The target is an OsmC family peroxiredoxin: MPGFTMQIHLIEETKIQMSDFEEDELEISLETEAHYFGAMPMFVASLGRCTFAVLESYSMRLDLPVHDISMELSWEYGSKPTRISDIEMDICWPELPDKRVKAVERAAHLCTIHNTINQCVDIVTKVNAK

The starting antibody Fv, with its heavy (H:) and light (L:) chains each numbered sequentially, is: VH: EVQLVQSGAEVKKPGASVKVSCKASGYTFSEDIMYWVRQAPGQGLEWIGEINIVLSAANFNEKFKSRATLTVDTSTSTAYLELSSLRSEDTAVYYCARLDGESYWGQGTLVTVSS VL: DIQMTQSPSSLSASVGDRVTITCKASQNVYKNLAWFQQKPGKAPKGLIYSATNLQSGVPSRFSGSGSGTDFTLTISSLQPEDFATYYCQQDFSATITFGQGTKVEIK

Predicted structure:
């Protein structure tokens, strides 16, 4: 069967919707032509995808479907310096039993990118003019 | 109904290790999280860590990360906390708990660390 | 870590009194807050989860309110069995933290 693409839709300047996470190919779409999918939506999307990997591991153990998982991620900017100050991630998993909701929320903290954002990272930059 | 039954009190010397067990019944143990909390005499509650049994992955309070180990045996529905390099300030009642929505607590295990 | 501060640290009250305990989070925890009761020598007992939801088997005189950073546990008419220490707890962040406790004593 033809595959779907993983969907990333820029809804507002600081809000994306993600779905169809199981697909290997990616489609980015914009709500309006005035929007620009730059580094910040890309950075926030990486958190969503990393979180999905945790949910997928969880679903395999519980024999739950994951194809209907979607996420809405929004962020705010802080200043001095300009940065992302807050990310809100809203996960919709229709097949998840209500009794599992808290456990899944706790499990999301296991995502590598979540842990990376919460801590300092040393960054070394080397330029090669070849 | 949900029950968490813990192993009995322990007396240990500084530098030793202790392993507290928590046997669960009344729910599907293998699909849940087990939390560990302690309470020193006359003090409040302190979270040690938790083990996601589905993912076989633990998360710890940074204070305990280097000394605490959380394990499970799903065949006996039993969770374990092991705390190494014990000090006198580790004297406390140790609880296992479910804290996802409605909470259920073990009866507690007193661990006394003294010379 | 998110610090949880309870007020008051202790209070004295009579049977039948309305008791109010507050819990303040150092950061927004949304509704990820629970209340526990603990009597001397006993394990904690769950009262309220998700800020406002009464745990099964808990008397209706207990209620929780609030969201964000400011939360309240209310006992509408204090009973003899309600003399205990009460704790709030947040699980919004990866590190779970508890309030320091509020001891409710007989007047």
């Amino acid at each position: 069967m033809p595959g779907f693409t993983m969907q990333i839709h820029l809804i507002e300047e600081t809000k994306i919707q993600m779905s169809d996470f199981e697909e290997d190919e990616l489609e980015i779409s914009l709500e309006t032509e005035a929007h620009y999918f730059g580094a910040m939506p890309m950075f926030v999307a990486s958190l969503g995808r990393c979180t999905f990997a945790v949910l997928e591991s969880y679903s395999m153990r519980l024999d739950l479907p994951v194809h209907d998982i979607s996420m809405e991620l929004s962020w705010e900017y802080g200043s001095k310096p300009t940065r992302i100050s807050d990310i809100e991630m809203d996960i919709c998993w229709p097949e998840l039993p209500d009794k599992r909701v808290k456990a899944v929320e706790r499990a999301a903290h296991l995502c590598t990118i979540h842990n990376t954002i919460n801590q300092c990272v040393d960054i070394v930059t080397k330029v090669n003019a070849k | 109904e949900v029950q968490l039954v813990q192993s009995g009190a322990e007396v240990k010397k500084p530098g030793a290790s202790v392993k507290v067990s928590c046997k669960a019944s009344g729910y599907t143990f293998s699909e849940d999280i087990m939390y560990w909390v302690r309470q020193a005499p006359g003090q409040g509650l302190e979270w040690i860590g938790e083990i996601n049994i589905v993912l076989s992955a633990a998360n710890f309070n940074e204070k305990f990360k280097s000394r605490a180990t959380l394990t499970v045996d799903t065949s006996t529905s039993t969770a374990y906390l092991e705390l190494s390099s014990l000090r006198s300030e580790d004297t406390a009642v140790y609880y296992c708990a479910r804290l996802d929505g409605e909470s259920y607590w073990g009866q507690g295990t007193l661990v006394t660390v003294s010379s | 870590d998110i610090q949880m501060t309870q007020s008051p640290s202790s209070l004295s009250a009579s049977v039948g009194d309305r008791v109010t305990i507050t819990c303040k989070a150092s950061q927004n925890v949304y509704k990820n807050l629970a209340w526990f009761q603990q009597k001397p020598g006993k394990a904690p007992k769950g009262l309220i989860y998700s800020a406002t939801n009464l745990q099964s088997g808990v008397p209706s005189r207990f209620s929780g309110s609030g969201s964000g950073t400011d939360f309240t546990l209310t006992i509408s008419s204090l009973q003899p069995e309600d003399f205990a220490t009460y704790y709030c707890q947040q699980d919004f962040s990866a590190t779970i933290t508890f309030g320091q406790g509020t001891k409710v004593e007989i007047k």

All structures and binding effects here are computed, not measured.

Is H:N52D/H:V54I something I'd regret ordering, binding-wise? Not really; predicted binding is about the same. H:N52 only grazes the target, whereas H:D52 hydrogen-bonds to target Y58. H:I54 keeps the valine's contacts with target Y58, R61 and L62. The new hydrogen bond comes with no net benefit, and the starting design stays.

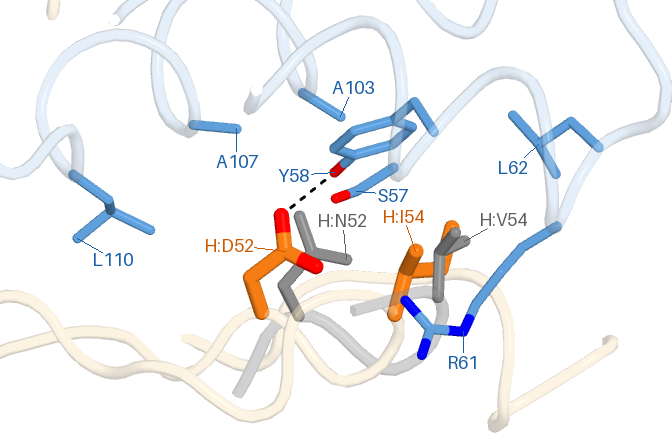
H:N52D/H:V54I near target Y58, R61 and L62, with old side chains gray, new ones orange and target residues blue. Here and below, any dashes link polar atoms that lie close in one sampled model; the text counts only contacts that most of the models share.

In which direction does L:N32Y/L:F92L push binding? Upward, by prediction. L:N32 hardly reaches target K102 and E105, but the longer tyrosine lies against E105 and hydrogen-bonds to it. L:L92, like the phenylalanine before it, makes only glancing contact. The tyrosine is therefore the likelier contributor, though neither mutation is tested alone. Both are carried forward.

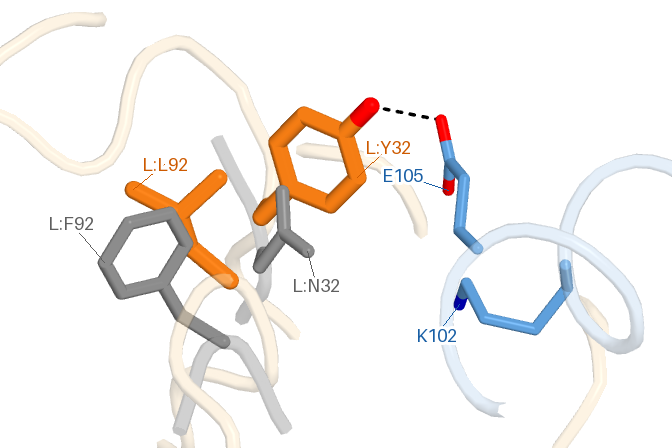
L:N32Y/L:F92L with target K102 and E105.

How does the L:L92V/L:I96L mutant fare against the target compared with the best design so far? It is predicted to fare about equally. L:V92 gains a hydrophobic contact with target V124, while L:L96 largely gives up the isoleucine's contact with target R106. Gain and loss may cancel, and neither mutation is kept.

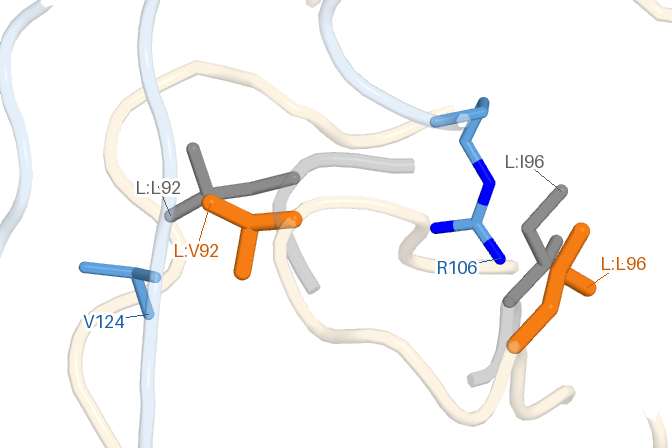
L:L92V/L:I96L with target R106 and V124.

Compared with the best design so far, has H:E50A/H:L55K improved binding? No, predicted binding declines sharply, and the pair is dropped. The mutant cannot be placed reliably on the target, so only the old contacts offer clues. Alanine cannot make H:E50's salt bridge with target R106, and lysine puts a charge where H:L55 rests against target S57 and Y58. Either could be responsible.

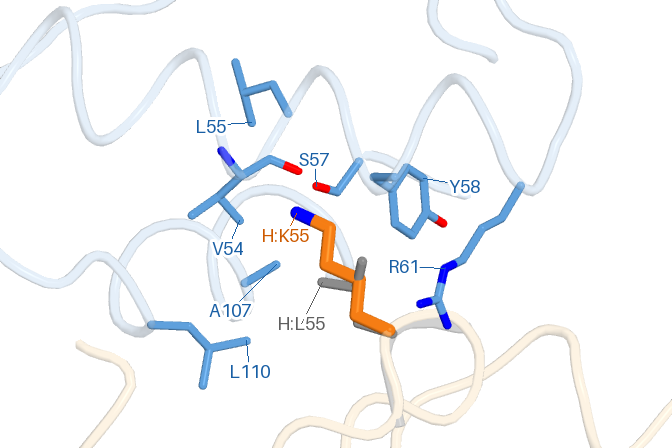
H:L55K overlaid on the earlier design's pose, with target S57, Y58 and R61.

Does the antibody bind the target better with H:E31S/L:D91Y? No, it is predicted to bind worse. H:E31 touches target L62 and forms a salt bridge with R100, whereas serine makes no lasting contact. L:Y91 keeps the backbone hydrogen bond to target R106 but trades the salt bridge with K102 for simple packing. H:D32 takes over pairing with target R100, apparently without making up for the lost acids. The mutant is set aside.

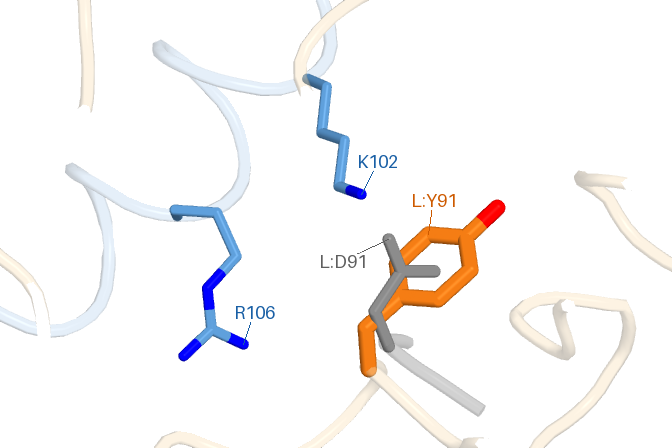
L:D91Y with target K102 and R106.

Would H:L55Q/L:D91P be a gain or a loss for binding? A large predicted loss, with no dependable model of the complex. Glutamine makes the leucine's site beside target S57 and Y58 polar. Proline removes the acid that pairs with target K102, and may distort a loop whose backbone bonds to target R106. The two effects cannot be separated, and neither mutation stays.

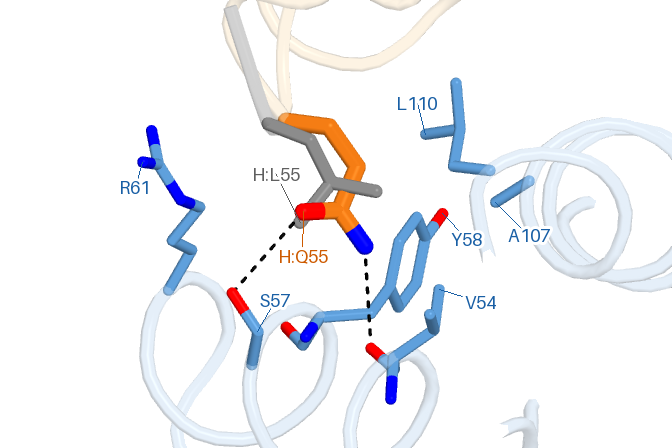
H:L55Q with target S57, Y58 and R61.

Would I regret ordering H:E50Y/L:I96Y, as far as binding goes? Probably; predicted binding gets far worse. H:E50 and L:I96 both touch target R106, with the glutamate also balancing its charge. The mutant's placement is uncertain, but two bulky rings could crowd that arginine while depriving it of an acidic partner. The pair is discarded.

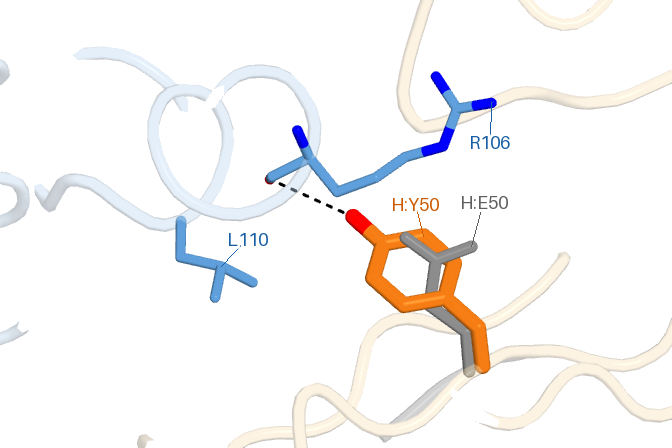
H:E50Y with target R106 and L110.

Which way does H:I33K/H:S56T move binding? Steeply downward in the prediction, so it is not kept. H:I33 sits against target A103 and R106, while H:S56 merely brushes R61. No trustworthy structure shows the new contacts. A positive lysine beside target R106 is the more obvious suspect, although the threonine cannot be cleared.

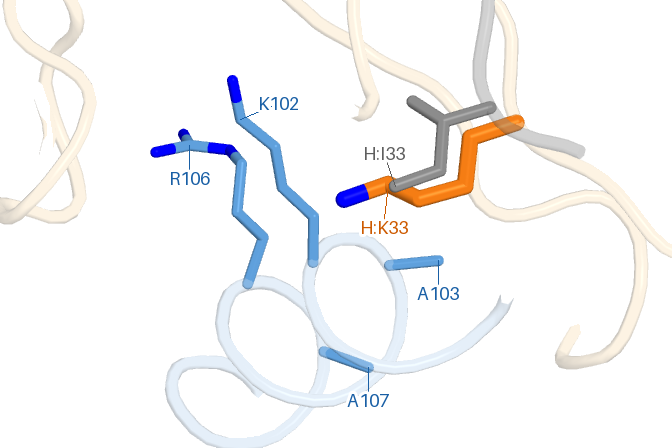
H:I33K with target K102, A103 and R106.

How does H:I33W/H:L99E fare against the best design so far? It is predicted to fare worse. Tryptophan keeps the isoleucine's contacts, reaches target A107 and L110, and hydrogen-bonds to the backbone of A103. However, H:E31 and H:V54 both lose touch with target L62, suggesting that the large ring shifts the fit. H:E99 finds no steady partner where leucine grazed target K102. Both mutations are dropped.

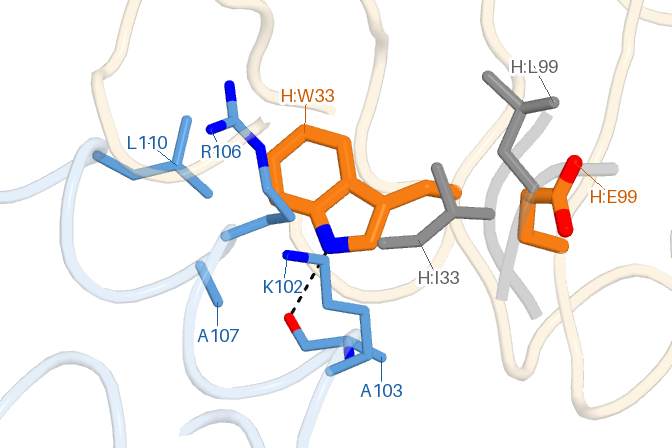
H:I33W/H:L99E with target K102, A103, A107 and L110.

Is binding improved in H:E31Y/H:V54Y relative to the best design so far? No, computed binding declines. H:Y54 only reproduces the valine's contacts, and H:Y31 loses the glutamate's hold on target L62 and R100. H:D32 again pairs with R100 instead. This echoes H:E31S and suggests that the glutamate matters, though it is never replaced alone. The mutant is not adopted.

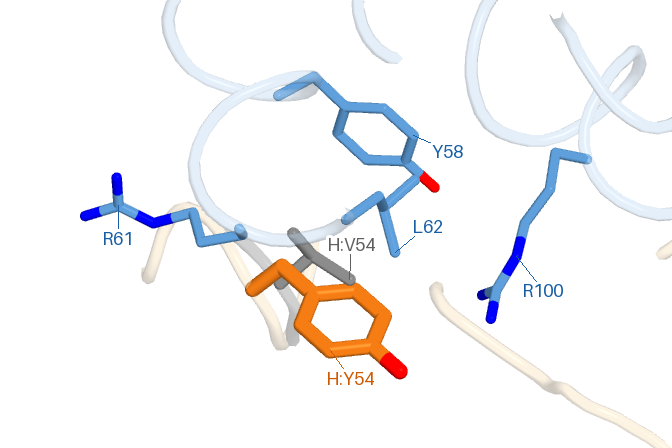
H:V54Y with target Y58, R61, L62 and R100.

Does the antibody bind better with H:I33L/H:N59D? No, about the same by prediction. Leucine meets target A103 and R106 just as isoleucine does, consistent with a site that suits a medium-sized aliphatic side chain. H:D59 loosens the asparagine's contact with target L110, at no evident net cost. The best design so far is unchanged.

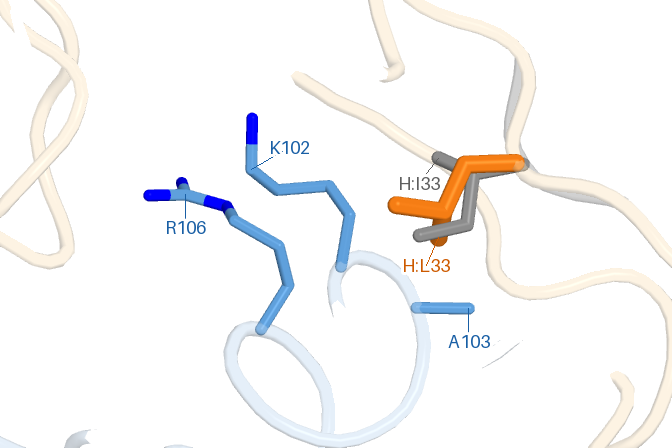
H:I33L with target K102, A103 and R106.

Is L:S93F/L:A94K a gain or a loss for binding? A predicted gain. Both positions keep their backbone hydrogen bonds to target R106 while their larger side chains reach further. L:F93 lays its ring against the hydrophobic target V124, and L:K94 retains the contact with target H109 and adds a hydrogen bond to N115. Either or both may help, and both are carried forward.

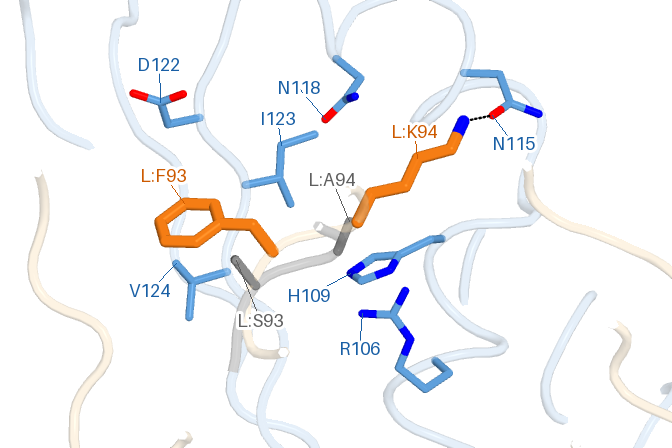
L:S93F/L:A94K with target R106, H109, N115 and V124.

Binding-wise, is L:Y32S/L:K94N an order I'd regret? Probably; modelled binding gets far worse. Serine loses the tyrosine's hydrogen bond to target E105 and its packing against E105 and K126. Asparagine still contacts target R106 and H109 but no longer bonds to N115. Reach seems to matter at one or both positions, so L:Y32 and L:K94 stay.

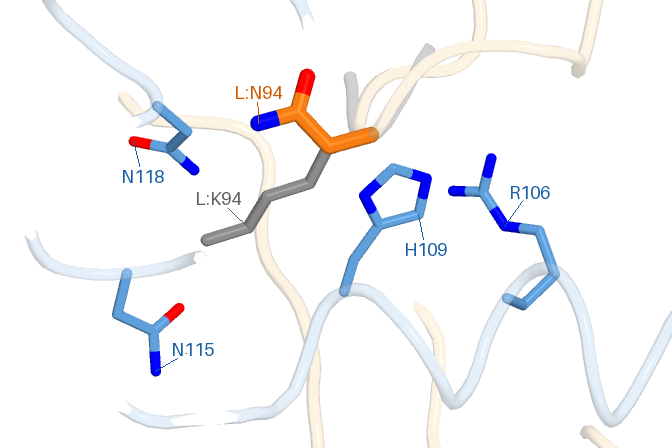
L:K94N with target R106, H109 and N115.

In which direction does H:L55F/L:Y30K shift binding? Far downward, according to the prediction. Phenylalanine extends the leucine's contacts to target V54, R61, A107 and L110, and L:K30 replaces a hydrogen bond to target E88 with salt bridges to E88 and D90. Elsewhere, H:N59, L:Y32 and L:L92 lose contact with target L110, K126 and V124, respectively. The contacts do not readily explain so large a drop. Neither mutation is kept.

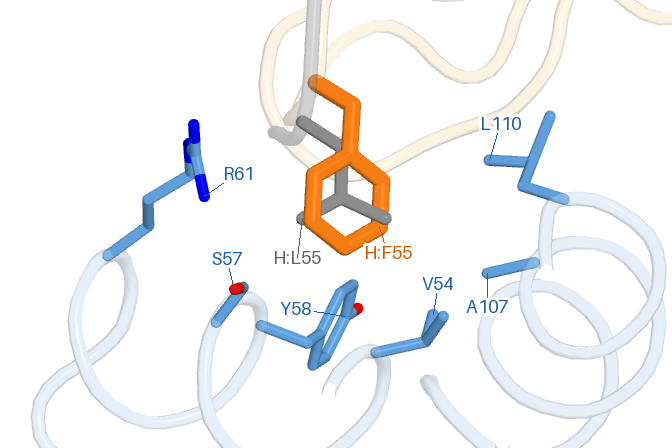
H:L55F with target V54, Y58, R61, A107 and L110.

How does H:N52L/L:Q27L fare compared with the best design so far? It is predicted to fare better. Where H:N52 only skims the surface, leucine settles against target R106, A107 and L110. The alanine and leucine make a nonpolar patch, which may explain why the earlier mutant with aspartate here shows no gain. L:L27 stays as marginal as the glutamine, so H:L52 is the likelier, though unproven, cause. Both mutations are kept.

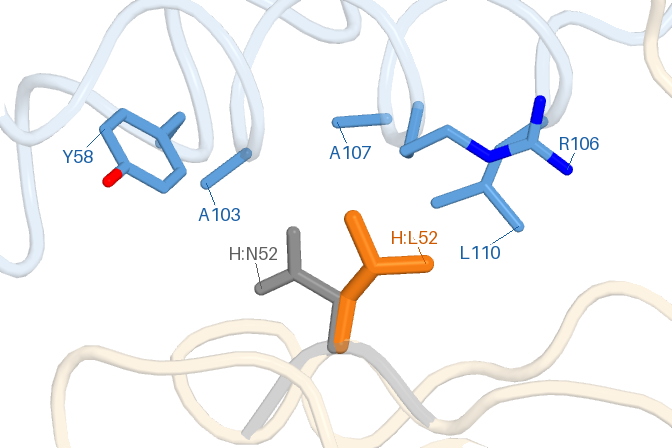
H:N52L with target R106, A107 and L110.

The best design overall carries H:N52L/L:Q27L/L:N32Y/L:F92L/L:S93F/L:A94K, has a confidently modelled interface, and is predicted to bind far better than the start: VH: EVQLVQSGAEVKKPGASVKVSCKASGYTFSEDIMYWVRQAPGQGLEWIGEILIVLSAANFNEKFKSRATLTVDTSTSTAYLELSSLRSEDTAVYYCARLDGESYWGQGTLVTVSS VL: DIQMTQSPSSLSASVGDRVTITCKASLNVYKYLAWFQQKPGKAPKGLIYSATNLQSGVPSRFSGSGSGTDFTLTISSLQPEDFATYYCQQDLFKTITFGQGTKVEIK

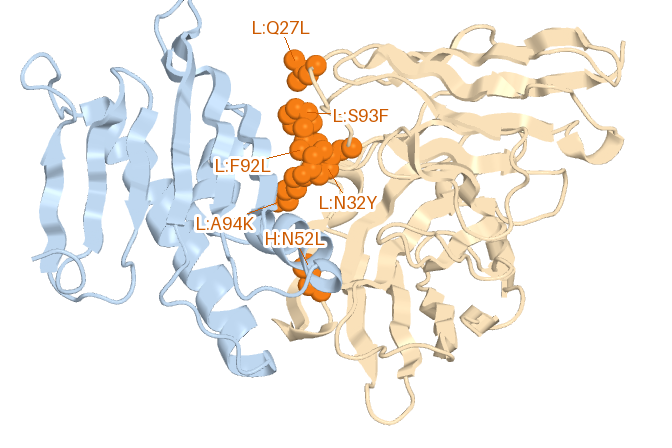
The final complex, with the target pale blue, the binder pale orange and side chains that differ from the start as orange spheres.

Against this target, the predictions favor acids facing its basic residues: H:E31 for R100, L:D91 for K102 and H:E50 for R106. Target R106 is the hub, surrounded by the aliphatic H:I33, H:L52 and L:I96 and hydrogen-bonded by the backbone of L:D91, L:F93 and L:K94. Modest hydrophobic side chains, as in H:V54 and H:L55, suit the surface around target Y58. On the light chain, the predictions favor reach: tyrosine at L:32 for target E105, a hydrophobic ring at L:93 for V124, and a long hydrogen-bond donor at L:94 for N115.

They disfavor removing those acids, placing lysine at H:33 or polar residues at H:55, shortening L:Y32 and L:K94, and putting large aromatics at H:33, H:55 or L:96, even when contacts appear to grow. Because every mutant changes two positions, each single-residue preference remains an inference.